# Substitutions in a minibinder against a bacterial MIP18 family-like protein

The target is a bacterial MIP18 family-like domain-containing protein.

Target sequence: MKRKDVWERLNTVEHPEIAASLIDLGMILDVTVDGNTAKLALAFPMNNIPQAVVDAVVNSISEAVKDLGLEIKTELFEMSPEARENFLAQARANWKGPI

Starting binder sequence: FREFIAQFDPETRREAEEIHDRSQARLEAVRRRYAAAGGRSAAAAREKRRQERAIVLGMFFKIVFAIFDREERERRRQQ

This is the structural model for those sequences.
């Protein structure tokens, strides 16, 4: 399984209340594929993110790649200021959930 | 959750708690909707979890919006 194929699959993963992929939001920085393992670099707009939020993101990704048979490992990062501004702009522009 | 919002000012914490309370009510509604089905079907259990994840992430994004909207307003007011 090539990195490009995994990345394209991940680009289909959207948050249900935002019409933008997790990649467009800057929440998935990179993927590295080694054998049957995909290591994901995930980013959040601040630190101390509640585990329930982290789990929700990881589980959404895992479900999207389930049919690829990959083991998912994640490493968490805090967004740079530029990445955070993009995250906010994309989320506000594409927000479709309740306020 | 409390550790997450403890880093913010009292007004932001209050808004985050209100968003959290509304999201908890939505989670409870999802749980009631699937209570009879959740132990009888794997498909229903997956759908329940998908809806729960959507609510949790939506809560987070709304809290993040509140944090940064408040910081932007404060920055402008101080100019």
């Amino acid at each position: 399984m090539k990195r490009k194929d995994v990345w394209e699959r991940l680009n289909t993963v959207e948050h249900p209340e935002i019409a933008a992929s997790l990649i467009d939001l800057g929440m998935i920085l990179d993927v590295t594929v080694d054998g049957n393992t995909a290591k994901l670099a995930l980013a959040f707009p601040m630190n101390n993110i509640p585990q329930a939020v982290v789990d929700a993101v990881v589980n959404s990704i895992s479900e999207a790649v389930k049919d690829l048979g990959l083991e998912i490992k994640t490493e968490l990062f805090e967004m740079s200021p530029e990445a955070r501004e993009n995250f906010l702009a994309q989320a506000r522009a594409n927000w479709k959930g309740p306020i | 959750f409390r550790e997450f919002i403890a880093q913010f000012d009292p007004e932001t914490r209050r808004e985050a708690e209100e968003i959290h309370d509304r999201s908890q009510a939505r989670l409870e509604a999802v749980r009631r909707r699937y209570a009879a089905a959740g132990g009888r079907s794997a498909a229903a259990a997956r759908e329940k979890r998908r809806q729960e994840r959507a609510i949790v992430l939506g809560m987070f994004f709304k809290i993040v919006f509140a944090i940064f909207d408040r910081e932007e307003r404060e920055r402008r007011r101080q100019q």

All structures and outcomes here are computed predictions, not laboratory measurements.

## Round 1: methionine in place of Val56

Val56, in the binder's third helix, rests against target Ala52 and Val53. With methionine, predicted affinity decreases, so the starting design remains the parent, the design on which substitutions are made. Methionine touches the same residues, but binder Gly58 loses its backbone hydrogen bond to target His15. The longer side chain may shift the helix.

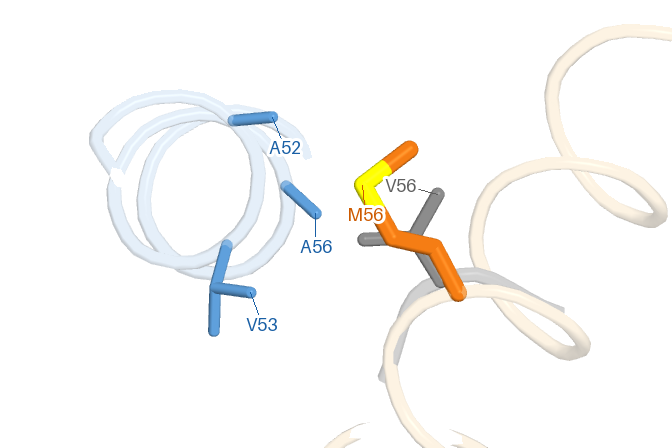
Methionine (orange) in place of Val56 (gray), with target Ala52, Val53 and Ala56 (blue). The close-ups each come from a single predicted structure, whose polar contacts are dashed; the text follows the consensus of the predictions, so the two can differ.

## Round 2: serine in place of Gly58

Gly58, on the same helix, hydrogen-bonds through its backbone to target His15. Serine leaves predicted binding about the same and is not kept. It preserves that bond and adds another to target Glu17, perhaps only repaying the cost of displacing water.

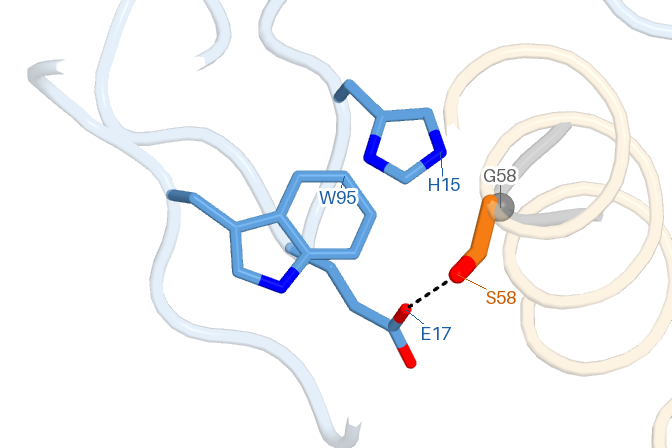
Serine in place of Gly58, with target His15, Glu17 and Trp95.

## Round 3: arginine in place of Leu57

The binder's neighboring Leu57 lies against target His15 and Ala56. Predicted affinity decreases sharply with arginine, and the parent stands. The binder cannot be placed reliably, so contacts offer no explanation, though burying a charge is probably costly.

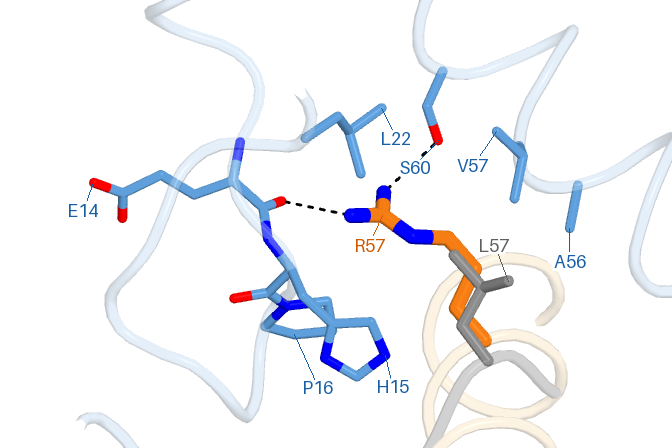
Arginine in place of Leu57, with target residues including Glu14, His15 and Ala56.

## Round 4: tyrosine in place of Arg50, methionine in place of Leu57

In the third helix, Arg50 forms a salt bridge with target Glu63, while Leu57 touches target His15 and Ala56. Predicted binding is essentially unchanged, and neither substitution is kept. Tyrosine trades the bridge for contact with target Pro16, and methionine adds target Val57. Their effects may be small or may cancel.

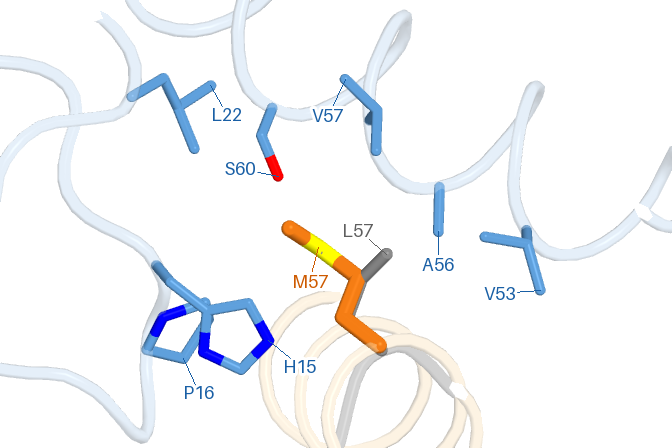
Methionine in place of Leu57, with target residues including His15, Ala56 and Val57.

## Round 5: tyrosine in place of Leu57

An aromatic ring now replaces the leucine beside target His15 and Ala56. Predicted binding is reduced, so leucine stays. Tyrosine touches target His15 and Val57 but leaves Ala56, and binder Arg26 loses its salt bridge to target Glu17. The rigid ring may force the partners to adjust.

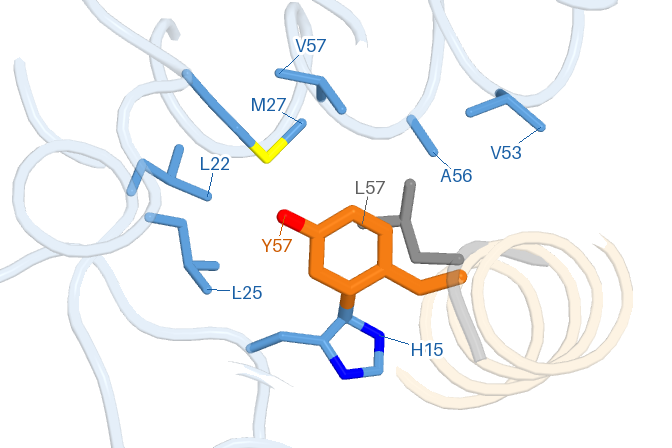
Tyrosine in place of Leu57, with target residues including His15, Leu22 and Val57.

## Round 6: methionine in place of Leu57

This time methionine alone replaces the leucine facing target His15 and Ala56. Predicted affinity holds about level, and the parent is retained. Methionine keeps those contacts and reaches target Pro16 and Val57. Its nonpolar chain seems to fit, but touching more residues brings no evident advantage.

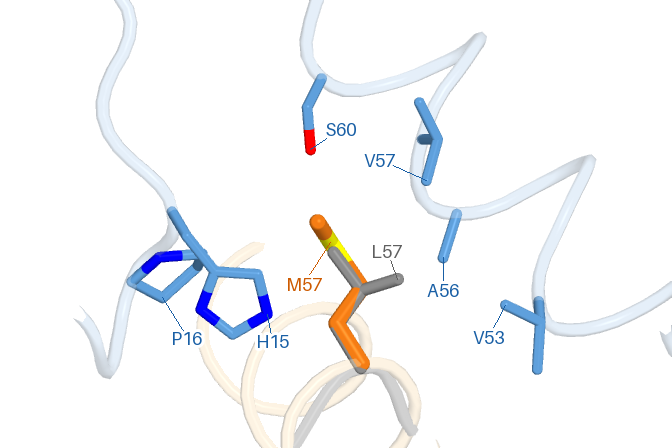
Methionine in place of Leu57, with target residues including His15, Pro16 and Val57.

## Round 7: methionine in place of Phe1

Phe1, in the binder's N-terminal loop, makes no lasting contact with the target. Predicted affinity increases with methionine, and this design becomes the parent. Met1 settles against target Pro50, perhaps because a flexible chain reaches it more easily. Binder Leu57 also gains target Val57, although binder Phe4 and Phe60 lose some packing.

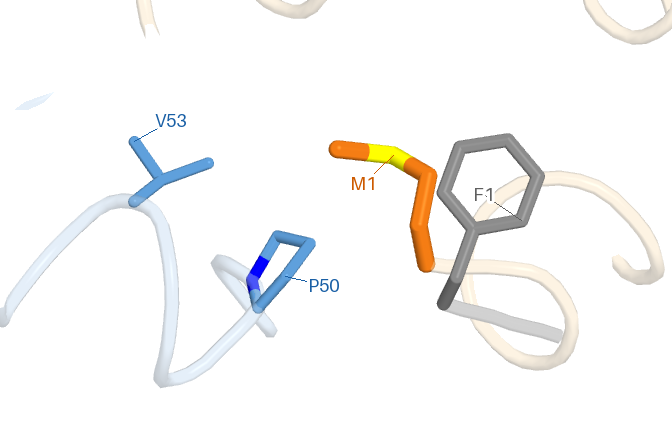
Methionine in place of Phe1, with target Pro50 and Val53.

## Round 8: leucine in place of Phe65

From the third helix, Phe65 contacts target Leu88, Ala91, Arg92 and Trp95. Leucine improves predicted binding and is carried forward. It retains these partners and adds target Ile99, while binder Lys62 exchanges a hydrogen bond to the backbone of target Pro98 for a salt bridge to target Glu17. The smaller side chain may let the helix seat better.

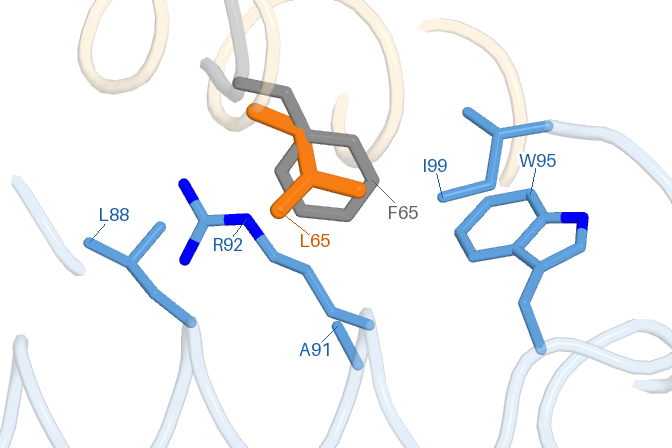
Leucine in place of Phe65, with target Leu88, Ala91, Arg92, Trp95 and Ile99.

## Round 9: lysine in place of Arg46, phenylalanine in place of Val64

On the third helix, Arg46 sits near the like-charged target Lys66, and Val64 touches target Pro45. Predicted binding is greatly reduced, and both substitutions are dropped. Lysine pairs with target Glu63, and phenylalanine adds target Met46, Arg84, Phe87 and Leu88. However, binder Lys62 loses its salt bridge and binder Leu65 leaves target Trp95. The ring may wedge the surfaces apart, but neither substitution is tested alone.

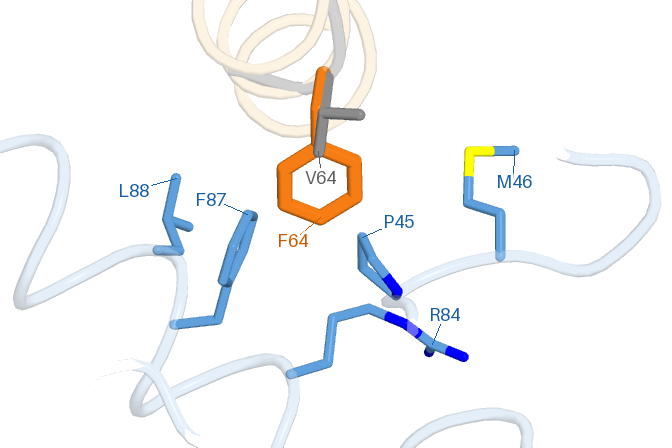
Phenylalanine in place of Val64, with target Pro45, Met46, Arg84, Phe87 and Leu88.

## Round 10: glutamine in place of Arg50

Binder Arg50 pairs its charge with target Glu63. Neutral glutamine makes little difference to predicted affinity, so the parent stays. It touches and hydrogen-bonds to the same glutamate, suggesting that the charge is dispensable.

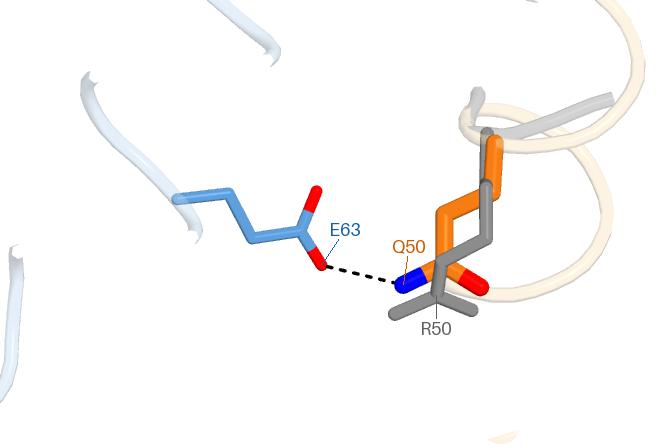
Glutamine in place of Arg50, with target Glu63.

## Round 11: methionine in place of Leu65

Binder Leu65 lies among target Leu88, Ala91, Arg92, Trp95 and Ile99. Predicted affinity decreases with methionine, and leucine is retained. Contacts with target Leu88 and Ile99 disappear, as does binder Lys62's salt bridge. Leucine's compact, branched shape probably suits this patch better than a linear chain or a ring.

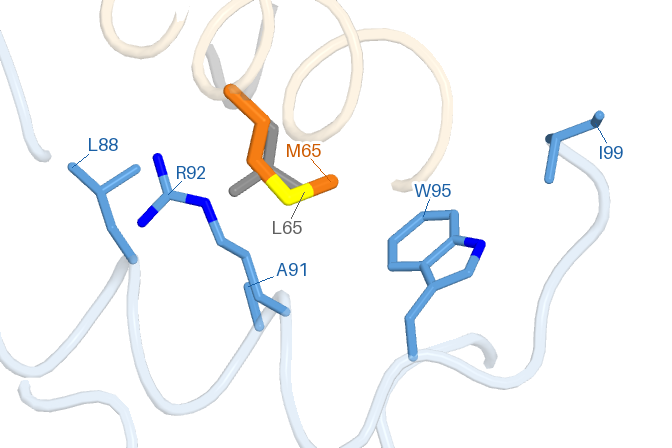
Methionine in place of Leu65, with target Leu88, Ala91, Arg92, Trp95 and Ile99.

## Round 12: tyrosine in place of Arg26, serine in place of Asp69

Arg26, in the second helix, forms a salt bridge with target Glu17, as Asp69, in the third, does with target Arg92. Together the substitutions greatly reduce predicted binding and are discarded. Tyrosine finds no stable partner, and serine only grazes target Arg92. The lost bridges are the likely cause, though their shares cannot be separated.

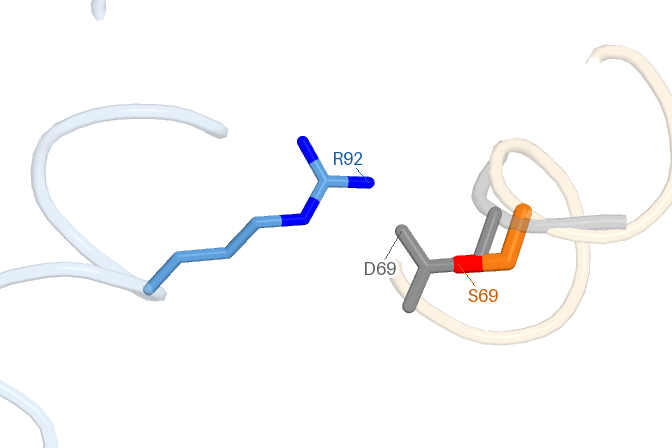
Serine in place of Asp69, with target Arg92.

## Round 13: tyrosine in place of Phe4

Phe4, in the first helix, leans on target Met46 and Pro50. Tyrosine brings a large decrease in predicted affinity and is not kept. It touches the same residues, so the contacts do not explain the loss. Its hydroxyl may be poorly accommodated.

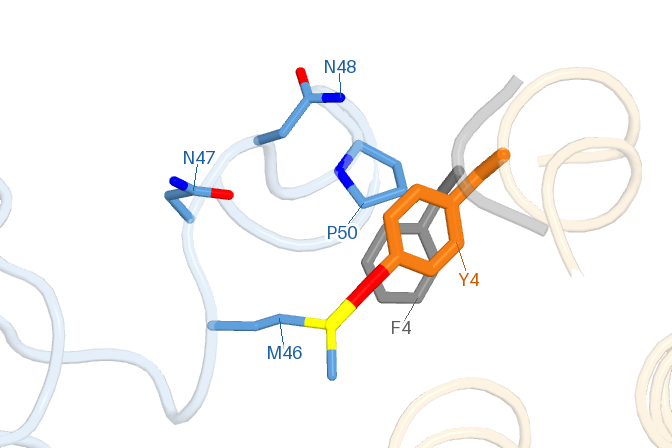
Tyrosine in place of Phe4, with target Met46, Asn47, Asn48 and Pro50.

## Round 14: tyrosine in place of Leu57

In the current parent, Leu57 meets target His15, Ala56 and Val57. Predicted binding is strongly reduced by tyrosine, and leucine again stays. Tyrosine adds target Pro16 and a hydrogen bond to target Ser60, but binder Arg53 loses its own bond to that serine, and binder Phe60 and Phe61 shift contacts. As before, the ring seems to disturb its surroundings.

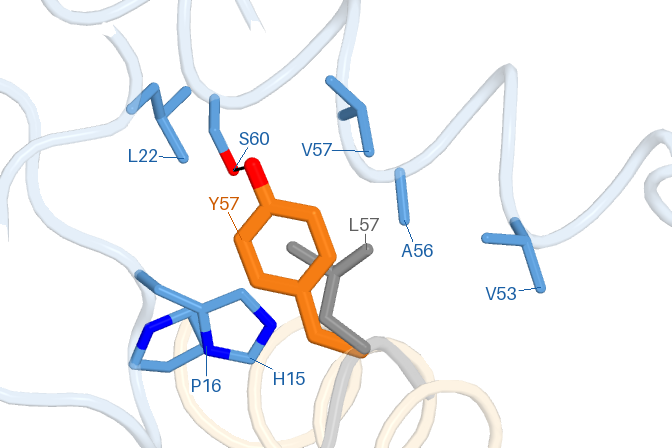
Tyrosine in place of Leu57, with target residues including His15, Pro16 and Ser60.

## Round 15: tryptophan in place of Phe4, alanine in place of Phe61

Binder Phe4 touches target Met46 and Pro50, while Phe61, in the third helix, contacts target His15, Ile18, Met27, Phe87 and Trp95. Predicted affinity increases, and both substitutions enter the parent. Tryptophan keeps the same partners, whereas alanine retains only target Trp95, so the contacts do not account for the gain. Tryptophan might cover its patch better, or alanine might relieve crowding, but neither can be credited alone.

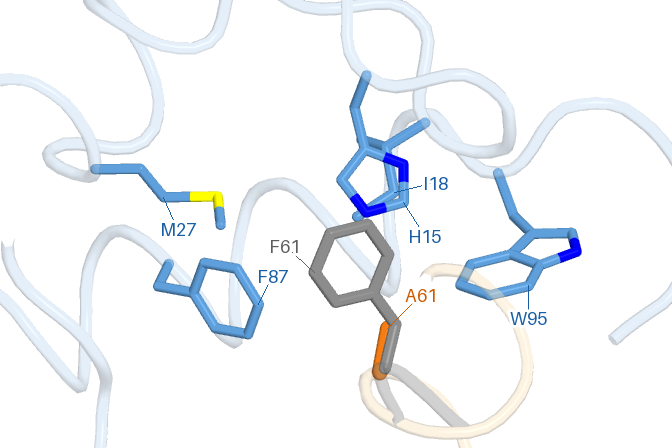
Alanine in place of Phe61, with target His15, Ile18, Met27, Phe87 and Trp95.

## Round 16: glycine in place of Ala16, leucine in place of Glu17

Both residues belong to the binder's second helix, and neither consistently meets the target. Predicted binding is effectively unchanged, and the pair is not adopted. The replacements also stay clear of the interface, which probably explains the result.

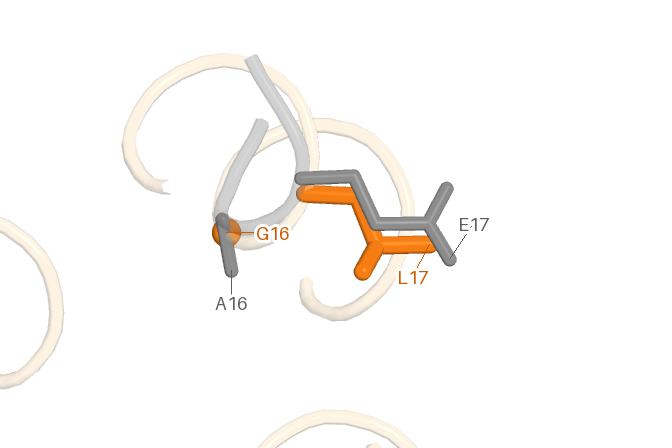
Glycine and leucine in place of binder Ala16 and Glu17, with no target residue near enough to draw.

## Round 17: glutamate in place of Gln51

Gln51 lies on the third helix without a regular target partner. With glutamate, predicted affinity stays about level and the parent remains. The new charge finds no partner either, so it likely matters little.

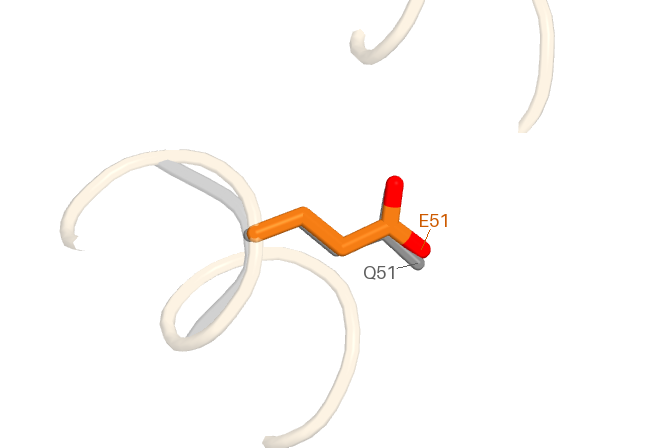
Glutamate in place of Gln51, with no target residue near enough to draw.

## Round 18: leucine in place of Ala54, lysine in place of Val64

Along the third helix, Ala54 meets target Pro16 and Val64 meets target Pro45. Predicted affinity decreases steeply, and both substitutions are rejected. The modelled arrangement is too uncertain to yield contacts. Crowding by leucine, burial of lysine's charge, or both could be responsible.

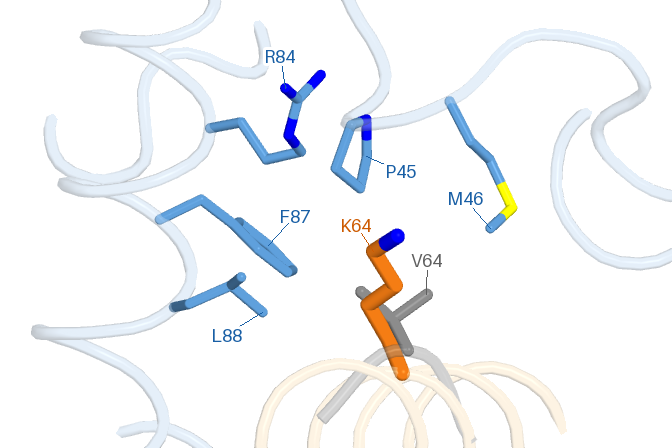
Lysine in place of Val64, with target Pro45, Met46, Arg84, Phe87 and Leu88.

## The final design

The best design comes from round 15 and carries methionine in place of Phe1, tryptophan in place of Phe4, alanine in place of Phe61 and leucine in place of Phe65. Its predicted binding is greatly improved over the start, and its interface is confidently modelled.

Final sequence: MREWIAQFDPETRREAEEIHDRSQARLEAVRRRYAAAGGRSAAAAREKRRQERAIVLGMFAKIVLAIFDREERERRRQQ

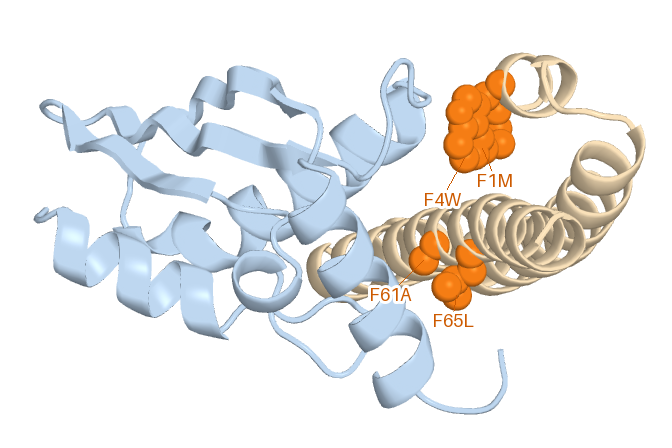
The final complex, with the target pale blue, the binder pale orange and side chains that differ from the start as orange spheres.

## What this target wants from a binder

The predictions favor a nonpolar face on the binder's third helix, with carefully sized side chains. Position 57 suits leucine or methionine against target Pro16, Ala56 and Val57, and position 65 prefers leucine against target Leu88, Ala91 and Arg92. Binder Ala54, Val56, Phe60, Val64, Ile67 and Phe68 fill out this face. Near target Pro50, methionine is favored at binder position 1, as is tryptophan at 4 when paired with alanine at 61.

The favored design also keeps salt bridges from binder Arg26, Arg53 and Asp69 to target Glu17, Glu63 and Arg92, respectively, whereas binder position 50 tolerates a neutral residue.

In the binder, the predictions disfavor arginine or tyrosine at 57, tyrosine at 4, and methionine at 56 or 65. Paired substitutions argue, less directly, against enlarging 54 or 64 and against removing the charges at 26 and 69 together. Extra contacts alone are a poor guide to predicted affinity, especially when they displace existing ones.